# Fitting an antibody Fv to a Tenacibaculum ABM domain

A loop glutamate, just ahead of the target's C-terminal strand, is the landmark of this site. Beside it, strand and helices form a hydrophobic surface with charged residues along the rim. The target is an ABM domain-containing protein from Tenacibaculum, or possibly one domain of it. Every structure and every verdict on binding here comes from computation, with nothing measured.

Target sequence: MKKVIIVHLEIKQESRESFMKETFSITSKSKEEIGCLEYNVLENCYSENKFMIYEVYENNKAFDDHKESEHYKKYISFVMPILAKEPVIEIY

Starting Fv: VH: QVQLVQSGAEVKKPGSSVKVSCKASGGIFRRYVISWVRQAPGQGLEWMGGIIPRDGTANYAQKFQGRVTITADESTSTAYMELSSLRSEDTAVYYCARHNLYGPSLQFWGQGTLVTVSS VL: DIVMTQSPDSLAVSLGERATINCKSSQSYLSELLMKPGLAWYQQKPGQPPKLLIYWASNRASGVPDRFSGSGSGTDFTLTISSLQAEDVAVYYCQQNNDGIITFGQGTKVEIK

Computed backbone of the complex, before any changes:
């Protein structure tokens, strides 16, 4: 059964450049995972620095593999300090 | 902008039930957890349970299992907590609070509802 | 259910001095999504609802002064007020969210010495 992850992020303005760079990196690496079906980063066109990451995985195992990856762990350690607000995560 | 507005104070007799409401505004009601926390006079904070309005999934503290029922109505953006078989030790201020599904932060709190249980 | 134990139960500190509050959980919990403890700290003054100070063990909430900091991991956590102000007189609570089950510590009353 497919796993859909929706992550809402609000980024501190001074961290926007580094956010874009690191988020491109995790996007590229995540798309190389066999079980990753979608990994898309979207910005609210009316609110700068409000992003949504839309992720789809083949099944629970594929999402677990993503969470165990080095690019995931690196990204989480990077992104948490630069958030303006607590992230909102939805899992379906 | 998120506001949680609770129903007014109540005086109840032992053995009866009370139902407190918590109306949420300024956000997307269905995507967050609404928790209920009580505080007896001079005592600490005590989590009673919480609900995810989107699917109606509720969790309860062991102490209150069987006496508390938490529900949500998405059409009115309102959560409810009903506590049955009231005793004098249930006299407390009852708060609702909102937090993210995958986070610990009770950032938004209602004003509190005093429930007094006396004979 | 997890038990959260704070120490001390009350604390008297001179203005401008450091106040330290400890919180110990009966079980370690780490969010696998965010790789951070689901641990928060709250300040409560009489007649008011609690106010969030710290979330994810070490993140300061918006509008909270720099003198407040959180630290710790595993089962042991600390709230530090680096230079106590008169307005910091309150009861402080730690709180853990373990997979949807929330537990508060018993509270620590902080007073001016």
């Amino acid at each position: 059964m497919k796993k859909v992850i929706i992550v809402h992020l609000e980024i501190k303005q001074e961290s926007r450049e580094s956010f874009m760079k690191e988020t491109f990196s995790i996007t590229s690496k995540s798309k190389e995972e066999i079980g990753c079906l979608e990994y898309n980063v979207l910005e609210n066109c009316y609110s700068e620095n409000k992003f949504m990451i839309y992720e789809v995985y083949e099944n629970n195992k594929a999402f677990d593999d993503h969470k165990e990856s080095e690019h995931y762990k690196k990204y989480i350690s990077f992104v948490m300090p630069i958030l303006a607000k607590e992230p909102v995560i939805e899992i379906y | 902008q998120v506001q949680l507005v609770q129903s007014g104070a109540e005086v109840k007799k032992p053995g009866s039930s009370v139902k407190v409401s918590c109306k949420a505004s300024g956000g997307i009601f269905r995507r967050y957890v609404i928790s209920w926390v009580r505080q007896a006079p001079g005592q600490g904070l005590e989590w009673m349970g919480g609900i995810i309005p989107r699917d109606g999934t509720a969790n309860y503290a062991q102490k209150f299992q069987g006496r508390v029922t938490i529900t949500a109505d998405e059409s009115t953006s309102t959560a409810y907590m009903e506590l049955s078989s009231l005793r004098s030790e249930d006299t407390a201020v009852y708060y609702c609070a909102r937090h993210n599904l995958y986070g610990p932060s009770l950032q938004f709190w209602g004003q509190g509802t005093l429930v007094t249980v006396s004979s | 259910d997890i038990v959260m134990t704070q120490s001390p139960d009350s604390l008297a500190v001179s203005l401008g001095e450091r106040a330290t509050i400890n919180c110990k959980s009966s079980q370690s919990y780490l969010s696998e999504l965010l790789m951070k403890p689901g641990l928060a700290w709250y300040q409560q003054k009489p007649g008011q609802p609690p106010k969030l100070l710290i979330y994810w063990a070490s993140n300061r909430a918006s509008g909270v002064p720099d003198r407040f900091s959180g630290s710790g991991s595993g089962t042991d956590f600390t709230l530090t007020i680096s230079s106590l102000q008169a307005e910091d007189v309150a009861v402080y609570y730690c709180q853990q969210n373990n997979d949807g089950i929330i537990t508060f510590g018993q509270g620590t009353k902080v007073e001016i010495k």

Numbering runs sequentially along each chain, with no antibody scheme. Antibody residues are labelled heavy or light, and all others belong to the target.

At the start, that glutamate, E86, takes hydrogen bonds from heavy N100, heavy S105 and light W56. The heavy chain follows the strand from V88 to Y92, while CDR-L1 reaches from I89 across to the helices.

## Design 1: heavy Y102Q

Heavy Y102Q is predicted to be neutral. The CDR-H3 tyrosine lies against I89 and I91, and glutamine keeps only I89, so the ring's extra reach seems dispensable here. The starting design stays.

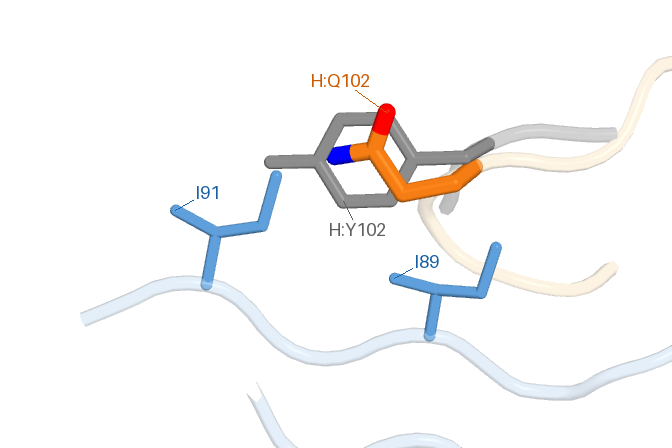
Heavy Y102Q beside I89 and I91, with the old side chain gray, the new one orange and target residues blue. These views use one predicted model apiece and draw its polar contacts as dashes; only those that persist from model to model count as bonds in the text.

## Design 2: light L34G

With light L34G, the modelled interface deteriorates. The CDR-L1 leucine spans helical M80 and strand I89, whereas the glycine variant cannot be placed reliably. Lost hydrophobic bulk and a looser loop are both plausible causes.

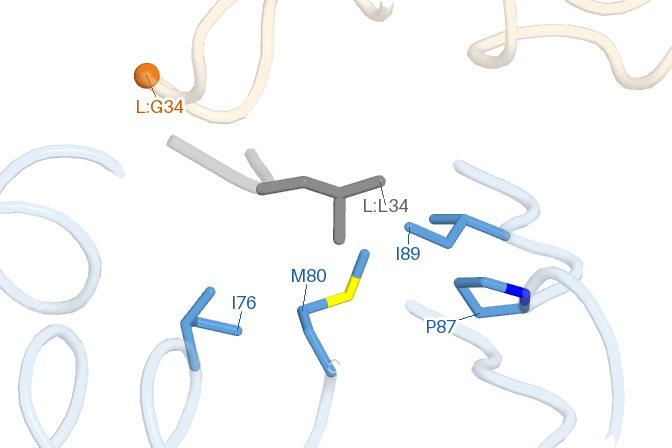
Light L34G, laid onto the earlier pose, with I76, M80, P87 and I89.

## Design 3: light K36R and Y55R

Light K36R with light Y55R leaves predicted binding about level, and neither is kept. In CDR-L1, arginine rests on M80 as lysine did. In the framework, arginine only grazes E86, where tyrosine packed. Heavy R31 gains contact with H8, and light W56 adds packing on E86 and P87, without net benefit.

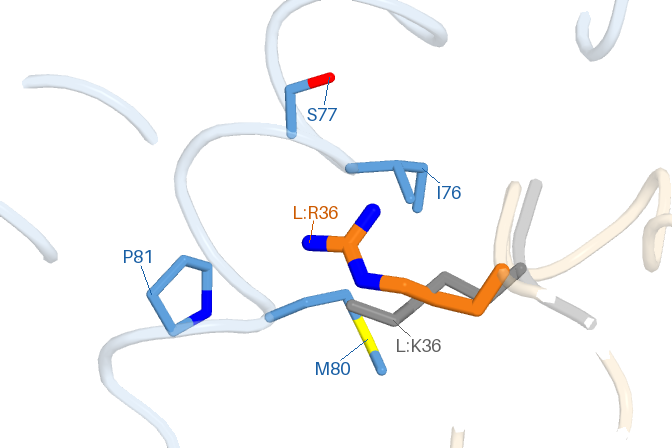
Light K36R with I76, S77, M80 and P81.

## Design 4: light E32D and M35K

Light E32D and light M35K together are predicted to be beneficial, giving a new best design so far. The aspartate keeps the salt bridge to K67 and packs against it, though near acidic D64 and E68. Methionine lay on K73 and I76; lysine lies along Y72 and I76, pairs with E68 and hydrogen bonds to the K67 backbone. A long aliphatic stem with a positive tip seems suited to this rim, but the two mutations cannot be credited separately.

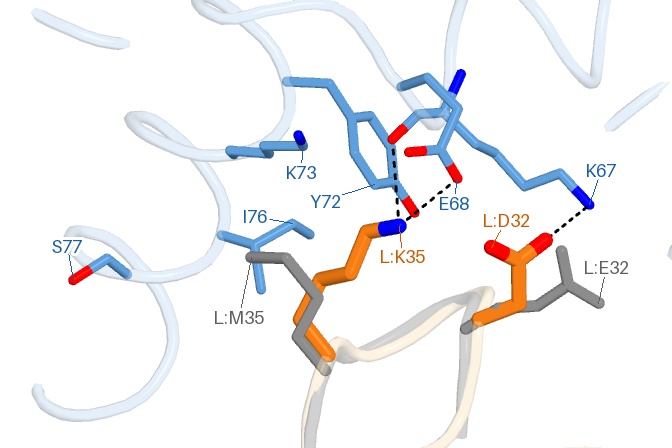
Light M35K and E32D with K67, E68, Y72, K73 and I76.

## Design 5: light L34K and Y55E

Combining light L34K with light Y55E makes the Fv far less likely to bind, by the model. Leucine covered M80 and tyrosine met E86, but no trustworthy pose remains. Either a charge on hydrophobic surface or a carboxylate beside E86 could be responsible.

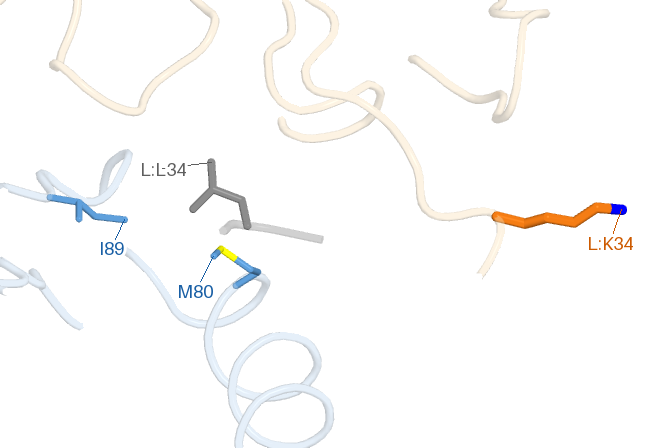
Light L34K, superimposed on the earlier pose, with M80 and I89.

## Design 6: heavy P104A

The modelled interface improves with heavy P104A, which is carried forward. The CDR-H3 proline hardly reached E86, while alanine hydrogen bonds to it through the backbone. Proline has no amide hydrogen, so the likely gain is a new main-chain donor for the glutamate.

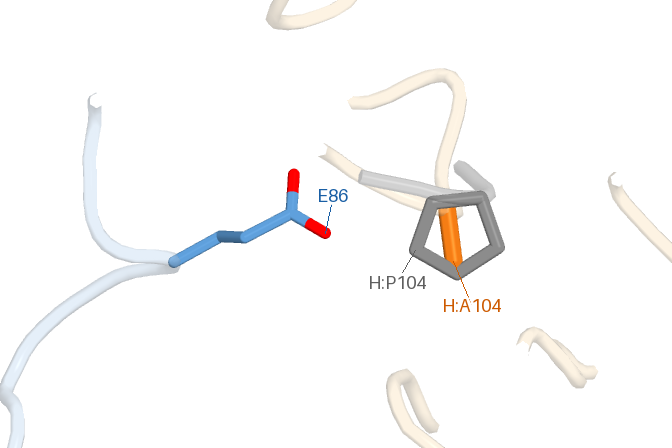
Heavy P104A next to E86.

## Design 7: light D32S

Light D32S is predicted to be deleterious. Serine only brushes K67 and Y72, giving up the K67 salt bridge, and new packing of heavy R54 on Y92 does not compensate. An acid here, glutamate or aspartate, pairs with K67, which apparently outweighs repulsion from D64 and E68.

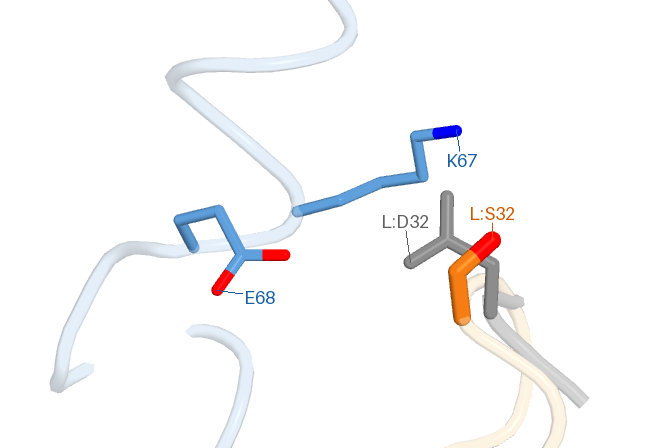
Light D32S with K67 and E68.

## Design 8: heavy Y102E and light K35R

After heavy Y102E and light K35R, the modelled interface deteriorates. Glutamate scarcely meets I89 and I91, which tyrosine covered. Arginine abandons lysine's bonds to E68 and the K67 backbone, settling against I76 and the like-charged K73. Since glutamine was tolerated at heavy 102, the arginine is suspect, although a charge beside two isoleucines may also cost something.

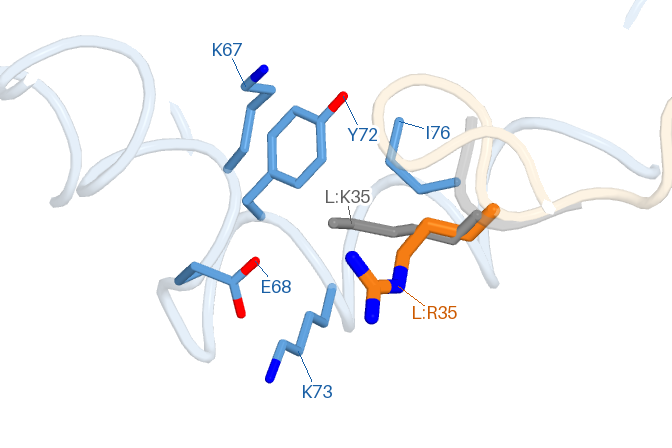
Light K35R with K67, E68, Y72, K73 and I76.

## Design 9: heavy R54Y and light L33T

Heavy R54Y with light L33T is predicted to be strongly deleterious, leaving the binding geometry uncertain. The CDR-H2 arginine made only glancing contact with Y92. The leucine, however, nestled among F63, I89 and I91, with a backbone hydrogen bond to Y72. Small, polar threonine probably fills that space poorly.

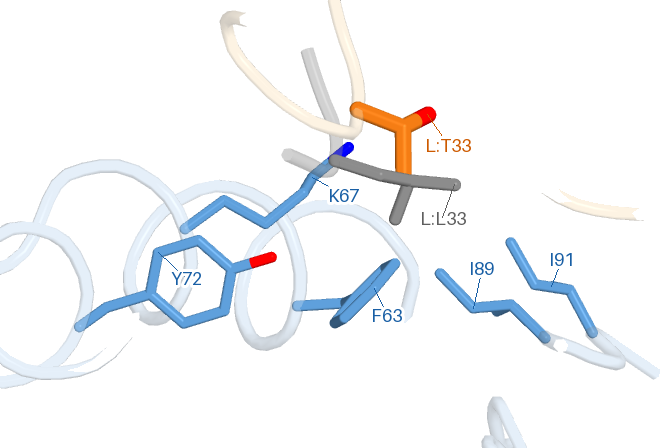
Light L33T, placed on the earlier pose, with F63, Y72, I89 and I91.

## Design 10: heavy N100E and light L33I

Heavy N100E plus light L33I comes out neutral in the model, and neither is retained. Asparagine's hydrogen bonds to E86 and the P87 backbone give way to glutamate packing on V88. Isoleucine holds I89 and the backbone bond to Y72 but loses F63 and I91. These losses may be offset elsewhere: light Y55 now bonds to the E86 backbone, and light D32 no longer crowds E68.

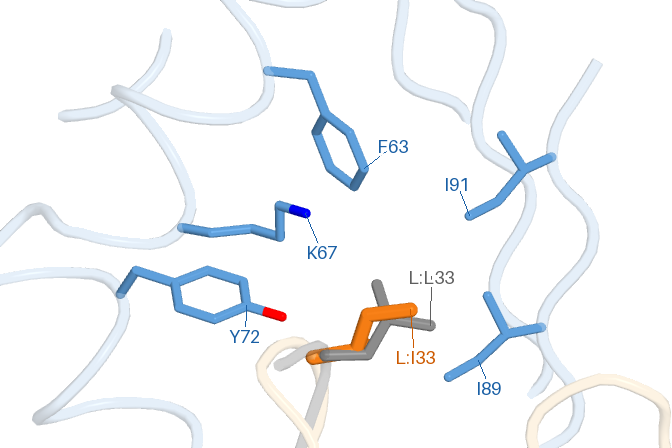
Light L33I with F63, Y72, I89 and I91.

## Design 11: heavy G103N and S105N

With heavy G103N and heavy S105N, the modelled interface deteriorates sharply. Glycine sat at the edge of E86 and serine hydrogen bonded to it; the variant finds no convincing pose. Two larger side chains may crowd this part of CDR-H3 or change its conformation.

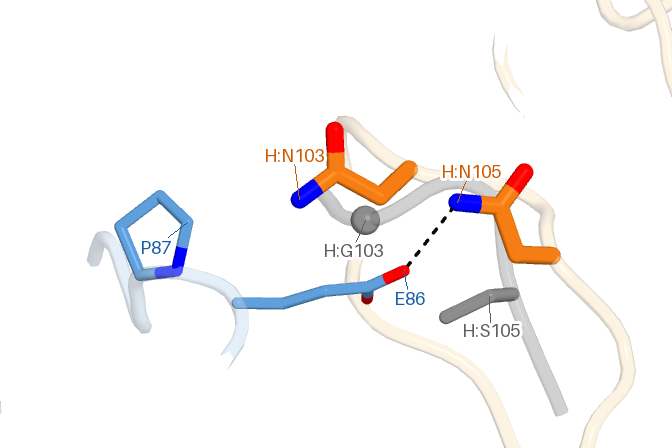
Heavy S105N and G103N with E86 and P87.

## Design 12: heavy A104V and S105G

Heavy A104V and heavy S105G make binding much less likely, by the model. Both original residues hydrogen bonded to E86, and the complex can no longer be modelled with confidence. Glycine removes a hydroxyl and branched valine may strain the loop, but their effects are not separated.

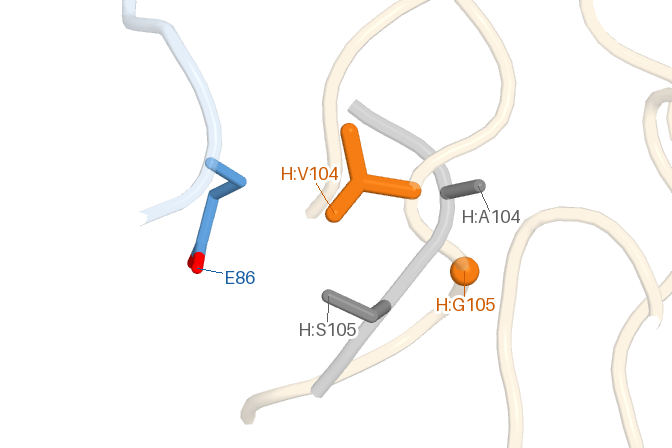
Heavy A104V and S105G beside E86.

## Design 13: heavy N100P and light L34F

Heavy N100P with light L34F is predicted to be beneficial, and both enter the best design so far. Proline trades asparagine's hydrogen bonds for packing on E86 and V88, while heavy S105 adds a backbone bond to E86. Phenylalanine covers M80, P87 and I89, where leucine by now reached only M80. A stiffer CDR-H3 and a better-filled hydrophobic patch could each contribute.

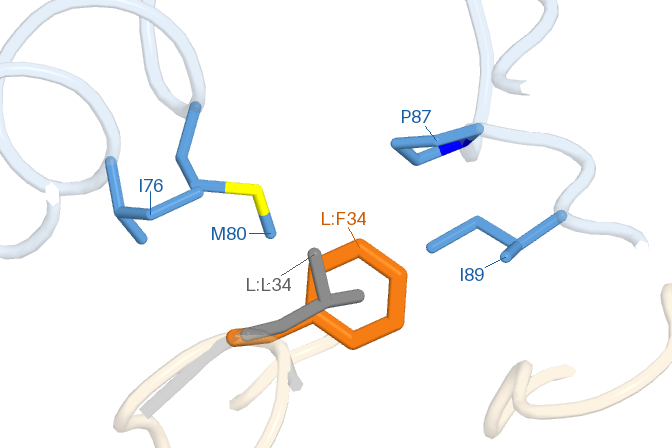
Light L34F with I76, M80, P87 and I89.

## Design 14: light Y55R

On its own, light Y55R is predicted to be neutral, so tyrosine stays. Arginine keeps the packing on E86 and adds a salt bridge, but heavy A104 and heavy S105 lose their backbone bonds to E86, and heavy P100 leaves V88. One way of holding the glutamate seems to replace another.

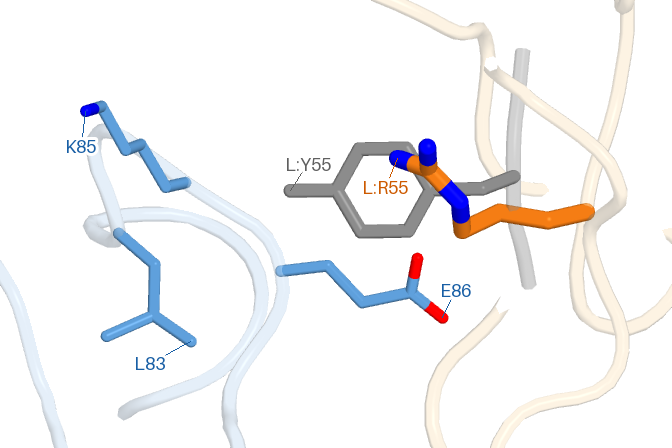
Light Y55R with L83, K85 and E86.

## Design 15: light W56T

Light W56T lowers the modelled likelihood of binding. The CDR-L2 tryptophan lies against M80 and E86 and hydrogen bonds to the latter; threonine keeps only M80. The indole's double role probably explains a loss that new contacts, heavy R54 with Y92 and light Y55 with K85, fail to repair.

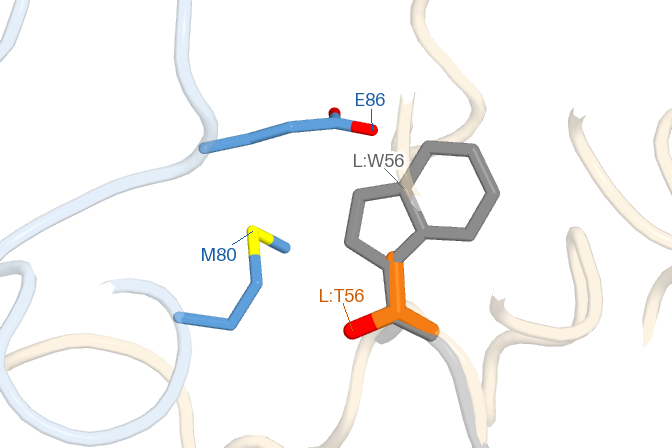
Light W56T with M80 and E86.

## Design 16: heavy R54Y

Heavy R54Y makes little difference to the prediction and is not adopted. Arginine leaned on Y92, while tyrosine finds no consistent partner. This contact looks peripheral, which points to light L33T as the likelier culprit in design 9, though the backgrounds differ.

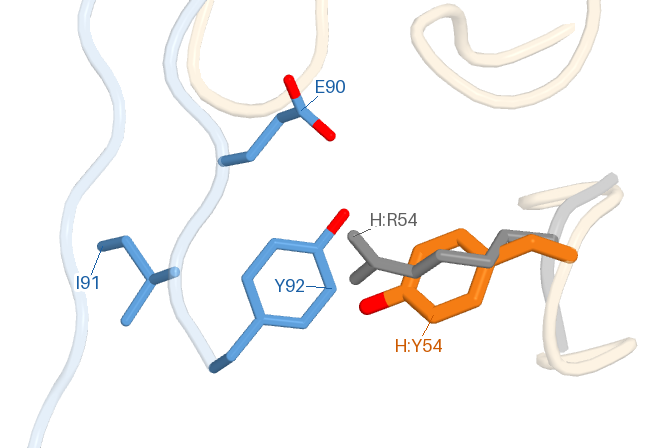
Heavy R54Y with E90, I91 and Y92.

## Design 17: light K36R

With light K36R alone, the modelled interface improves, and the mutation is kept. Both side chains rest on M80, so the contacts do not explain the gain. In design 3 it was part of a neutral pair on the starting sequence, so context may matter.

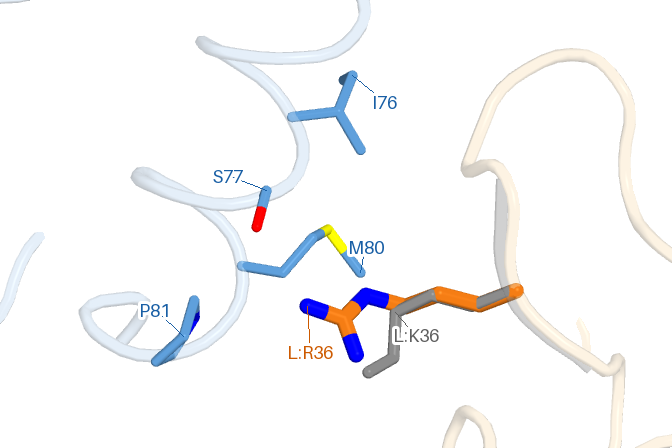
Light K36R beside I76, S77, M80 and P81.

## What this target wants

Design 17 is the overall best, with a confidently modelled interface predicted to be far better than the starting one. It carries heavy N100P and P104A, and light E32D, L34F, M35K and K36R.

Final Fv: VH: QVQLVQSGAEVKKPGSSVKVSCKASGGIFRRYVISWVRQAPGQGLEWMGGIIPRDGTANYAQKFQGRVTITADESTSTAYMELSSLRSEDTAVYYCARHPLYGASLQFWGQGTLVTVSS VL: DIVMTQSPDSLAVSLGERATINCKSSQSYLSDLFKRPGLAWYQQKPGQPPKLLIYWASNRASGVPDRFSGSGSGTDFTLTISSLQAEDVAVYYCQQNNDGIITFGQGTKVEIK

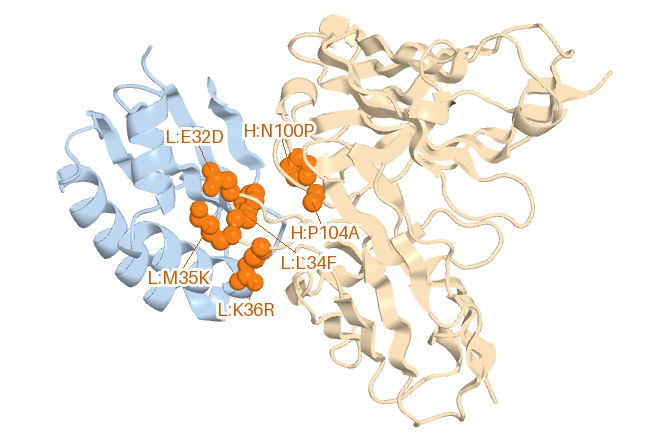
The final complex, with the target pale blue, the Fv pale orange and side chains that differ from the start as orange spheres.

The predictions favor surrounding E86 with hydrogen-bond donors: the backbone of heavy A104, a serine at heavy 105 and the indole of light W56, with heavy P100 packed alongside. They favor hydrophobic side chains on F63, M80 and I89, here leucine at light 33 and phenylalanine at light 34. On the rim, they prefer an acid at light 32 for K67, lysine at light 35 for E68, and arginine at light 36 over M80. Heavy R31 and heavy Y32 hold E90 and V88 but are untested.

Heavy 54, heavy 102 and light 55 tolerate some change. The predictions disfavor shrinking light 34 or light 56, or removing the acid at light 32. On the less direct evidence of paired mutations, they also argue against polar side chains at light 33 and 34, an acid at light 55, and disturbing the compact glycine, alanine and serine at heavy 103 to 105.